Side-chain substitutions in an antibody Fv against cadherin-related family member 4

The target is a cadherin domain of human cadherin-related family member 4.

Target sequence: LEQAQNITIPENLAPGSEVVQVQARGVDLRYEILSPVPSPLFSIGRADGVVRTTTPLELARTSGTAVSRLQVKAFEQGQLWASAKLNLTMNVQLVNLWPPRC

Starting Fv, numbered sequentially along each chain: VH: EVQLVQSGAEVKKPGSSVKVSCKASGYTFLLQSIHWVRQAPGQGLEWIGEILPLYDYTNYNQKFKDRATLTVDKSTSTAYMELSSLRSEDTAVYYCARDLSDLGPLEGFAIWGQGTLVTVSS VL: DIQMTQSPSSVSASVGDRVTITCKASQGIDNDLAWYQQKPGKSPKLLIYAANNLQSGVPSRFSDSGSGTDFTLTISSLQPEDFATYFCQQYDNKPFTFGGGTKVEIK

Structure prediction before any mutation:
Amino acid sequence: LEQAQNITIPENLAPGSEVVQVQARGVDLRYEILSPVPSPLFSIGRADGVVRTTTPLELARTSGTAVSRLQVKAFEQGQLWASAKLNLTMNVQLVNLWPPRC
Amino acid sequence: EVQLVQSGAEVKKPGSSVKVSCKASGYTFLLQSIHWVRQAPGQGLEWIGEILPLYDYTNYNQKFKDRATLTVDKSTSTAYMELSSLRSEDTAVYYCARDLSDLGPLEGFAIWGQGTLVTVSS
Amino acid sequence: DIQMTQSPSSVSASVGDRVTITCKASQGIDNDLAWYQQKPGKSPKLLIYAANNLQSGVPSRFSDSGSGTDFTLTISSLQPEDFATYFCQQYDNKPFTFGGGTKVEIK
Repeated sequence: LEQAQNITIPENLAPGSEVVQVQARGVDLRYEILSPVPSPLFSIGRADGVVRTTTPLELARTSGTAVSRLQVKAFEQGQLWASAKLNLTMNVQLVNLWPPRC
Repeated sequence: EVQLVQSGAEVKKPGSSVKVSCKASGYTFLLQSIHWVRQAPGQGLEWIGEILPLYDYTNYNQKFKDRATLTVDKSTSTAYMELSSLRSEDTAVYYCARDLSDLGPLEGFAIWGQGTLVTVSS
Repeated sequence: DIQMTQSPSSVSASVGDRVTITCKASQGIDNDLAWYQQKPGKSPKLLIYAANNLQSGVPSRFSDSGSGTDFTLTISSLQPEDFATYFCQQYDNKPFTFGGGTKVEIK
């Protein structure tokens, strides 16, 4: 099972800020970032699937990059195979454009 | 415009150390791992390890973990690979490389330094 | 460590020939496979990534097929500039490992 999400976040989020909580079907799931490893900008809570920032997002903007992609897998307890795969696209917005116009 | 430029060829005696540099430009150095790969004459490629400059995170191929040291100088955007206790079988071209993906999942090494020949001889 | 077995070790072929090179992983690697071309004295050049994605600027005569453990690089019509050594590489699991290489010689 493979899923995709696009998420827009402001560049000025502090490290440790919650971005999104991923949820997969299954019992006693654990979550891991499969790629990239290490992730320079994000972490995921093993038990709760909460994706958080780890570093100031302004660093990503200075590279000219406003998009960061993560591949996350969810595993049921005691299983070697992932029960779900999630592709997250993080769109980092300049502060003066936040919130996005609809 | 992303470039990796390596230091020049080295001739070393057995038992010594070598330190190869890899200067990065055209991207945010802190956010991308630099990988090191070597190729002995007439042989295939071996992955030595990687370093992510932001965290000084290193990961080594176990074959090299006791002799290889990967470091970075963040102020000059330069990565270094040091190999100690050199032997004749360490004679190889040493490459630094970066993944194709900018801030995404691994996709393969699209960006390579020009290579640094290290010759170990008595 | 995942062993990457590449065959043949060398091939001699004429311009216009179809050349195939195989790469076998000792365990499943999904589509986390890359192919490189290396000419003498040069750095490897990425040809194909994620098993079937052609890198920008690489001629369409290069293609990949396969998944899991068995992969094939095909050069549909060999050109003089394709004289080189070709390597597969898995990036599914660390340490990343490479096939032994296939030297393509043009008669």

Every structure and every effect on binding described here is a computational prediction, not a measurement.

Trial 1 makes heavy-chain S33G in CDR-H1, and the variant should bind the target less tightly than the starting design. Glycine removes a hydroxyl and frees the backbone, but neither version docks reliably, so no contact explains the result. The starting design remains the parent sequence, the best so far and the base for the next trial.

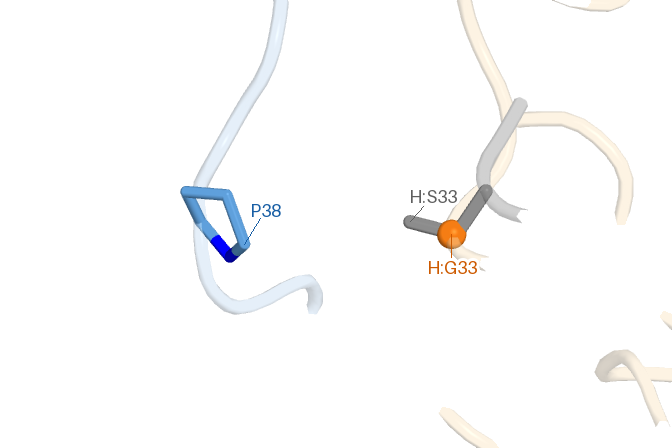
Heavy-chain S33G with target P38, showing the old side chain in gray, the new in orange and the target in blue. These views use one predicted model apiece and draw its polar contacts as dashes; some don't hold up in repeat predictions, and the text doesn't count them.

Trial 2 combines heavy-chain L31Y in CDR-H1 with Y57F in CDR-H2, and the variant's predicted affinity decreases. One site gains a phenol ring and the other loses a hydroxyl. With the binding mode still uncertain, neither change can be singled out, and both are dropped.

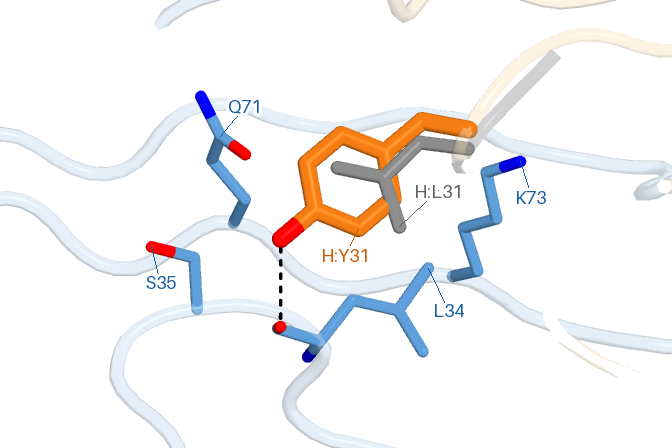
Heavy-chain L31Y with target L34, S35, Q71 and K73, the old binder superimposed on the new pose.

In trial 3, heavy-chain Y55K in CDR-H2 and L106F in CDR-H3 together seem favorable to predicted binding. A credible complex now emerges. Heavy-chain K55 lies against target P40 and hydrogen-bonds to target T54 and the S39 backbone, while heavy-chain F106 only grazes target S35. Lysine plausibly suits its site by offering methylenes to the proline and an amine to nearby oxygens, although its contribution is not isolated. Both substitutions enter the parent sequence.

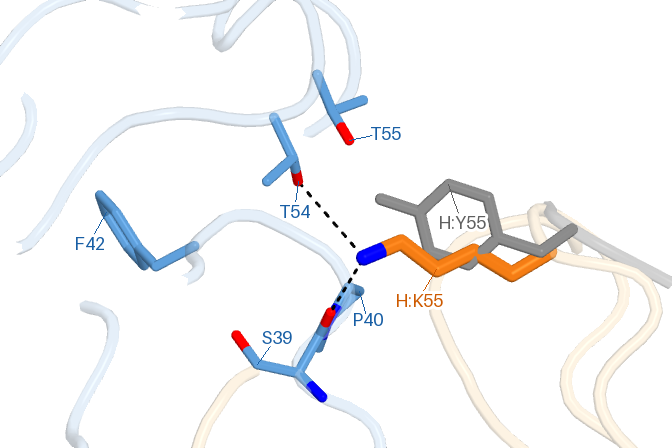
Heavy-chain Y55K with target S39, P40, F42, T54 and T55.

Following heavy-chain D99N in CDR-H3, trial 4, the modelled complex is more stable. Neither residue keeps a contact with the target, so the gain has no direct explanation. Removing a negative charge while preserving shape may help the loop settle. The substitution is carried forward.

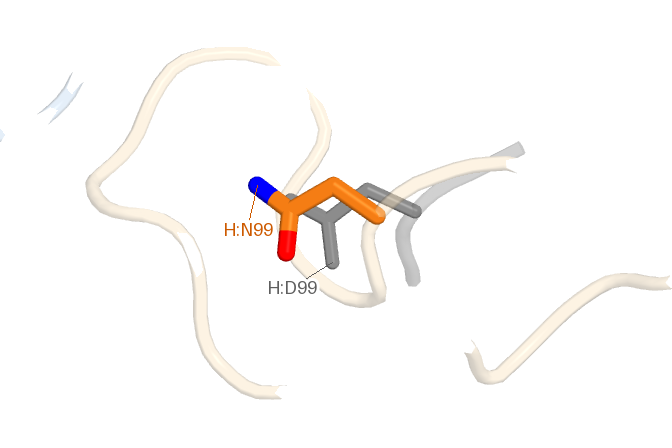
Heavy-chain D99N, with no target residue near enough to draw.

Trial 5 makes heavy-chain P105E and F106M in CDR-H3, and this variant should bind less tightly than the parent sequence. Proline rests against target S35, R69 and Q71. Glutamate keeps the packing only at S35, though it adds a main-chain hydrogen bond with R69. Methionine retains the bond that the phenylalanine backbone now makes to target S35. Elsewhere, heavy-chain L103 loses its main-chain bond with target R69, and light-chain D30 loses its salt bridge with target K85. The pair is discarded.

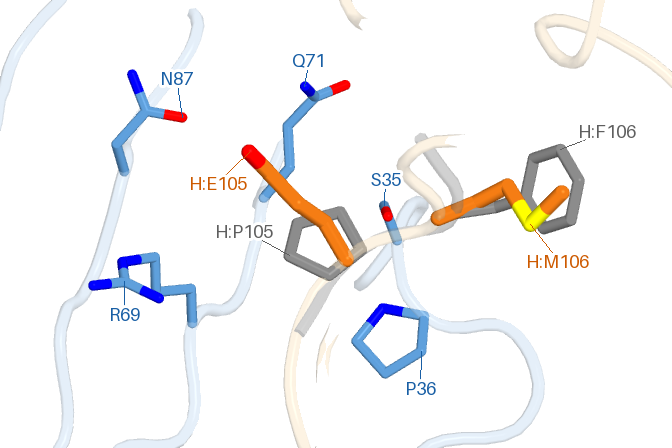
Heavy-chain P105E and F106M with target S35, P36, R69, Q71 and N87.

Trial 6 makes heavy-chain P105N alone, and predicted affinity decreases. Asparagine still touches target S35 and Q71, but trades packing on R69 for a main-chain hydrogen bond. Heavy-chain L103 again loses its own bond with target R69, while gaining contact with target A60. Both replacements thus shift the backbone pairing, which suggests that proline's rigid ring holds the loop in a preferred shape. Proline stays.

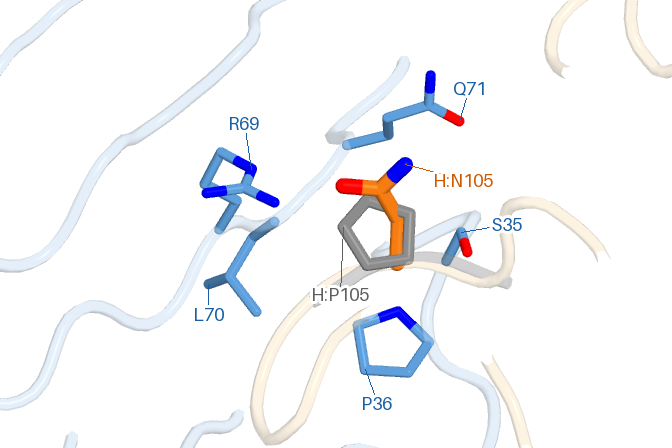
Heavy-chain P105N with target S35, P36, R69, L70 and Q71.

In trial 7, heavy-chain T28L in CDR-H1 and L103E in CDR-H3 appear unfavorable to predicted binding. Threonine only brushes target L59, whereas the new leucine reaches target A60 and T62. At heavy-chain 103, glutamate keeps the packing on target S68 and the bond with R69, but loses the V67 contact and the backbone hydrogen bond to S68. A carboxylate probably fits this partly nonpolar patch poorly, though the two effects cannot be separated. Neither substitution is kept.

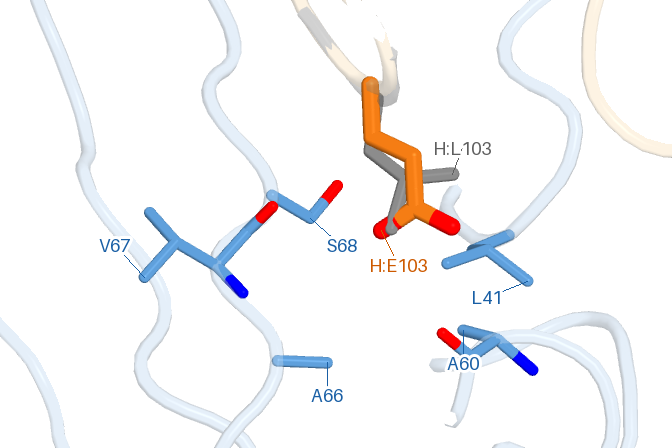
Heavy-chain L103E with target L41, A60, A66, V67 and S68.

Following light-chain F96L in CDR-L3, trial 8, the modelled complex is about equally stable. Neither side chain engages the target consistently. Heavy-chain L54 gains contact with target P40 while light-chain D30 loses its bridge to target K85, changes that may offset each other. The parent sequence is unchanged.

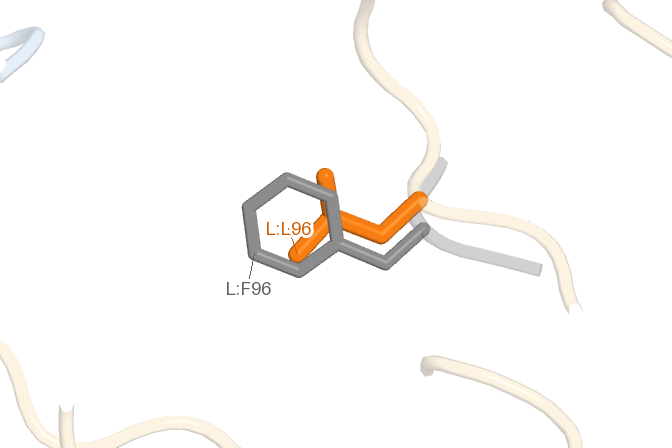
Light-chain F96L, with no target residue close enough to show.

Trial 9 pairs light-chain D32N in CDR-L1 with N53K in CDR-L2, and the variant should bind more tightly than the parent sequence. Neither position holds a target contact before or after, although heavy-chain L103 gains packing on target A60. Both substitutions make the light chain more positive, so a longer-range electrostatic effect is possible. They are carried forward together.

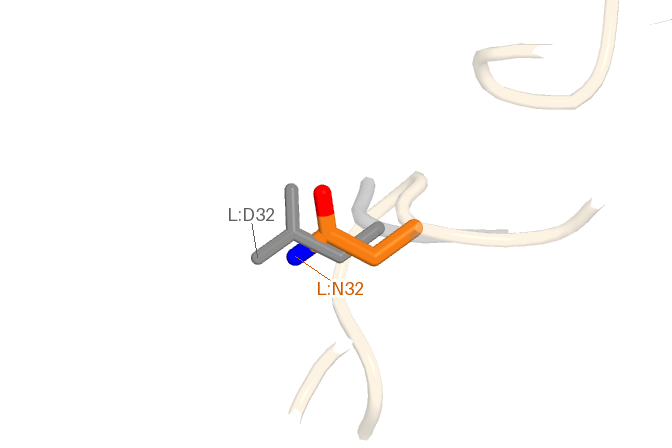
Light-chain D32N, with no target residue within drawing range.

Trial 10 combines heavy-chain E50F in CDR-H2 with light-chain D30Y in CDR-L1, and predicted affinity falls sharply. Phenylalanine presses on target V37 and P38, which glutamate only skims, and tyrosine replaces the salt bridge to target K85 with simple packing. Heavy-chain L31 also loses target P40 and A60, and light-chain K94 loses its hydrogen bond to the target V37 backbone. The lost charge pair, displacement by added bulk, or both could be responsible. Both substitutions are dropped.

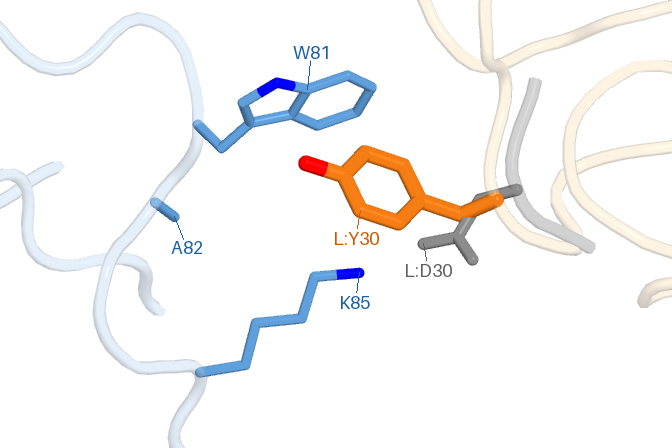
Light-chain D30Y with target W81, A82 and K85.

In trial 11, heavy-chain G104R in CDR-H3 seems strongly unfavorable to predicted binding. Glycine lightly touches target P36 and R69. The new arginine lies against target R69, bringing like charges together, and the salt bridge from heavy-chain E107 to that residue disappears. Heavy-chain L31 also loses target P40, while heavy-chain L54 gains it. Repulsion and crowding are likely causes, and glycine is retained.

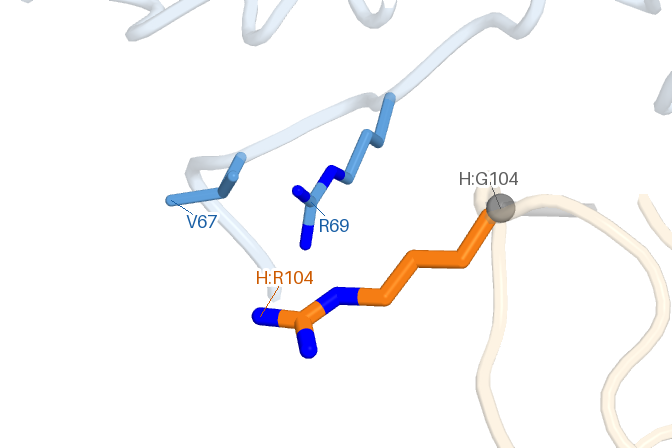
Heavy-chain G104R with target V67 and R69.

Following heavy-chain L31Y, now alone in trial 12, the modelled complex is less stable. Leucine nestles among target P40, L41, L59 and A60, while tyrosine keeps only the first three. Heavy-chain L103 shifts from target A60 to L59, and heavy-chain L54 picks up target P40. This hydrophobic patch apparently accommodates a branched aliphatic group better than a long ring with a polar tip. Leucine stays.

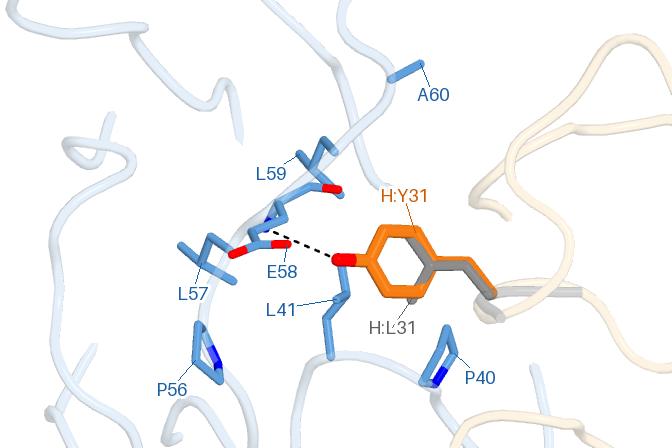
Heavy-chain L31Y with target P40, L41, P56, L57, E58, L59 and A60.

Trial 13 makes heavy-chain S101D and F109L in CDR-H3, and the variant should bind less tightly than the parent sequence. Serine's hydrogen bond to target R69 becomes a salt bridge, while heavy-chain 109 has no lasting target contact in either form. A second acid may add little where heavy-chain E107 already pairs with that arginine, or the smaller leucine may weaken the loop's base. The pair is rejected.

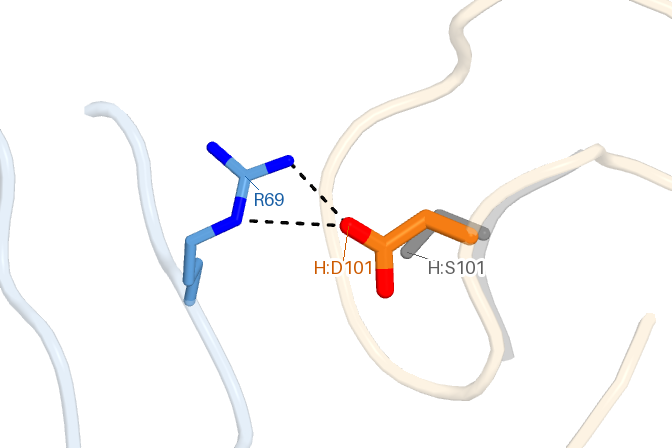
Heavy-chain S101D with target R69.

Trial 14 combines heavy-chain S33M and E50F, and predicted affinity drops steeply. The original serine sits at the edge of target P38, and the glutamate at the edge of target V37 and P38. With both enlarged, the Fv no longer docks reliably, so new contacts cannot be read. Crowding is a reasonable guess, and neither substitution is kept.

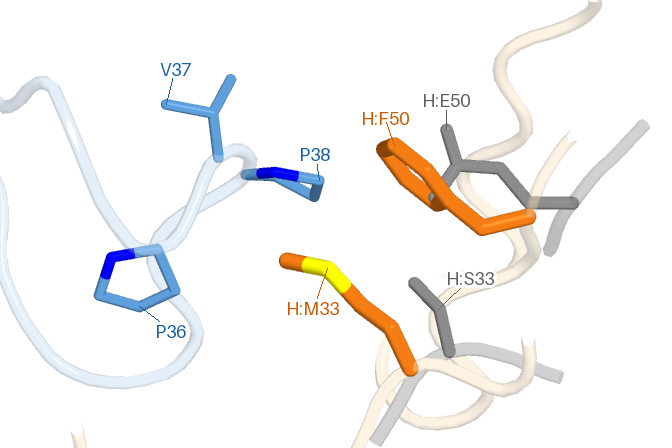
Heavy-chain S33M and E50F with target P36, V37 and P38.

In trial 15, heavy-chain Y57P in CDR-H2 appears largely inconsequential for predicted binding. Both tyrosine and proline rest on target P38, suggesting that this contact needs nonpolar surface more than an aromatic ring. The parent sequence keeps tyrosine.

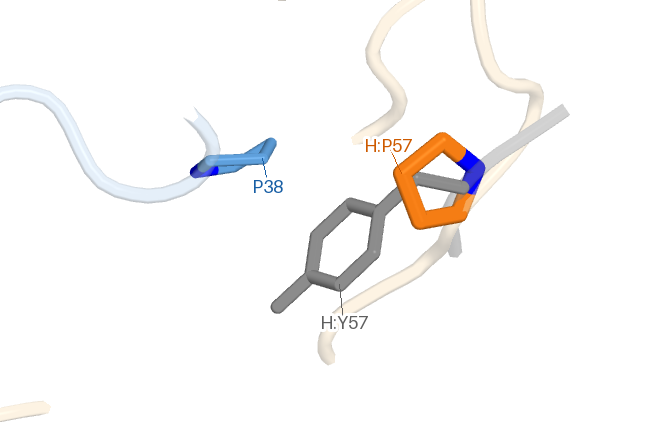
Heavy-chain Y57P with target P38.

Following heavy-chain A110G in CDR-H3, trial 16, the modelled complex is more stable. The contacts do not explain this, since neither residue steadily touches the target and heavy-chain L103 actually loses packing on target L41. Glycine may let the base of the loop relax. It joins the parent sequence.

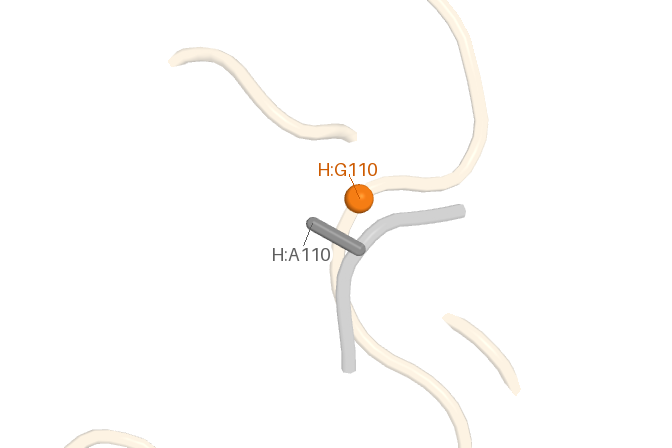
Heavy-chain A110G, with no target residue near enough to appear.

Trial 17 makes heavy-chain F106V, and the variant should bind less tightly than the parent sequence. Both residues hydrogen-bond through their backbone to target S35, so that contact does not account for the loss. A smaller, beta-branched side chain may support the loop less well. Phenylalanine stays.

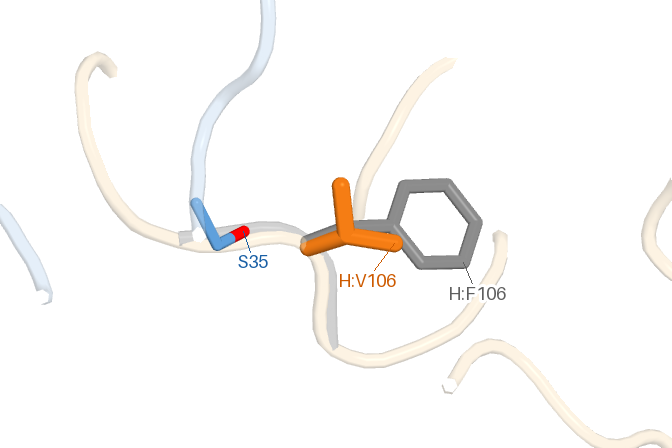
Heavy-chain F106V with target S35.

The best design overall comes from trial 16. It carries heavy-chain Y55K, D99N, L106F and A110G with light-chain D32N and N53K. Its interface is confidently modelled, and it is predicted to bind far better than the starting design.

Final Fv: VH: EVQLVQSGAEVKKPGSSVKVSCKASGYTFLLQSIHWVRQAPGQGLEWIGEILPLKDYTNYNQKFKDRATLTVDKSTSTAYMELSSLRSEDTAVYYCARNLSDLGPFEGFGIWGQGTLVTVSS VL: DIQMTQSPSSVSASVGDRVTITCKASQGIDNNLAWYQQKPGKSPKLLIYAANKLQSGVPSRFSDSGSGTDFTLTISSLQPEDFATYFCQQYDNKPFTFGGGTKVEIK

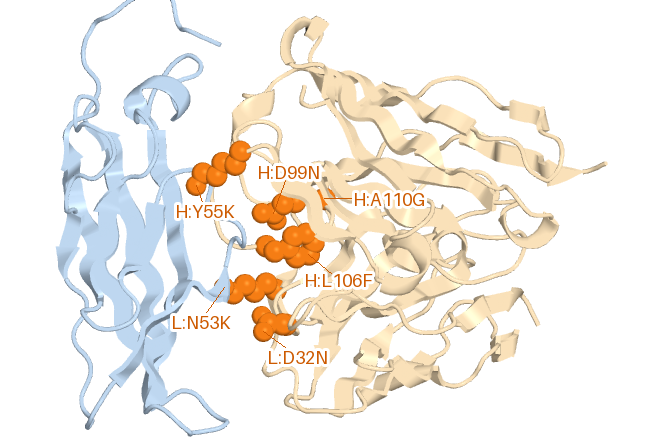
The whole final complex, with the target pale blue, the binder pale orange and side chains that differ from the start as orange spheres.

The predictions favor a binder whose CDR-H3 gathers around target R69. Heavy-chain S101 supplies a hydrogen bond, E107 a counter-charge, and nonpolar L103 a backbone pairing along with packing on target A60 and S68. Heavy-chain G104 appears to leave room, rigid P105 covers target S35, R69 and Q71, and heavy-chain F106, preferred over valine, bonds through its backbone to target S35.

Along the target's proline-rich loop and its neighbors, the models favor nonpolar packing edged with hydrogen-bond donors. Aliphatic heavy-chain L31 covers target P40, L41, L59 and A60. Heavy-chain L52, L54 and Y57 between them cover target P38, P40 and T55, with proline tolerated in place of the tyrosine. Heavy-chain K55 and light-chain K94 reach the target backbone at S39 and V37 respectively, and acidic light-chain D30 pairs with target K85. Away from direct contact, the predictions prefer heavy-chain N99 and G110, and light-chain N32 and K53 as a pair.

They disfavor a bulky positive residue at heavy-chain 104, polar replacements for heavy-chain P105, and tyrosine at heavy-chain 31. With less certainty, because these changes come only in pairs, they also argue against bulk at heavy-chain 33 and 50, acids at heavy-chain 101 and 103, and giving up the negative charge at light-chain 30.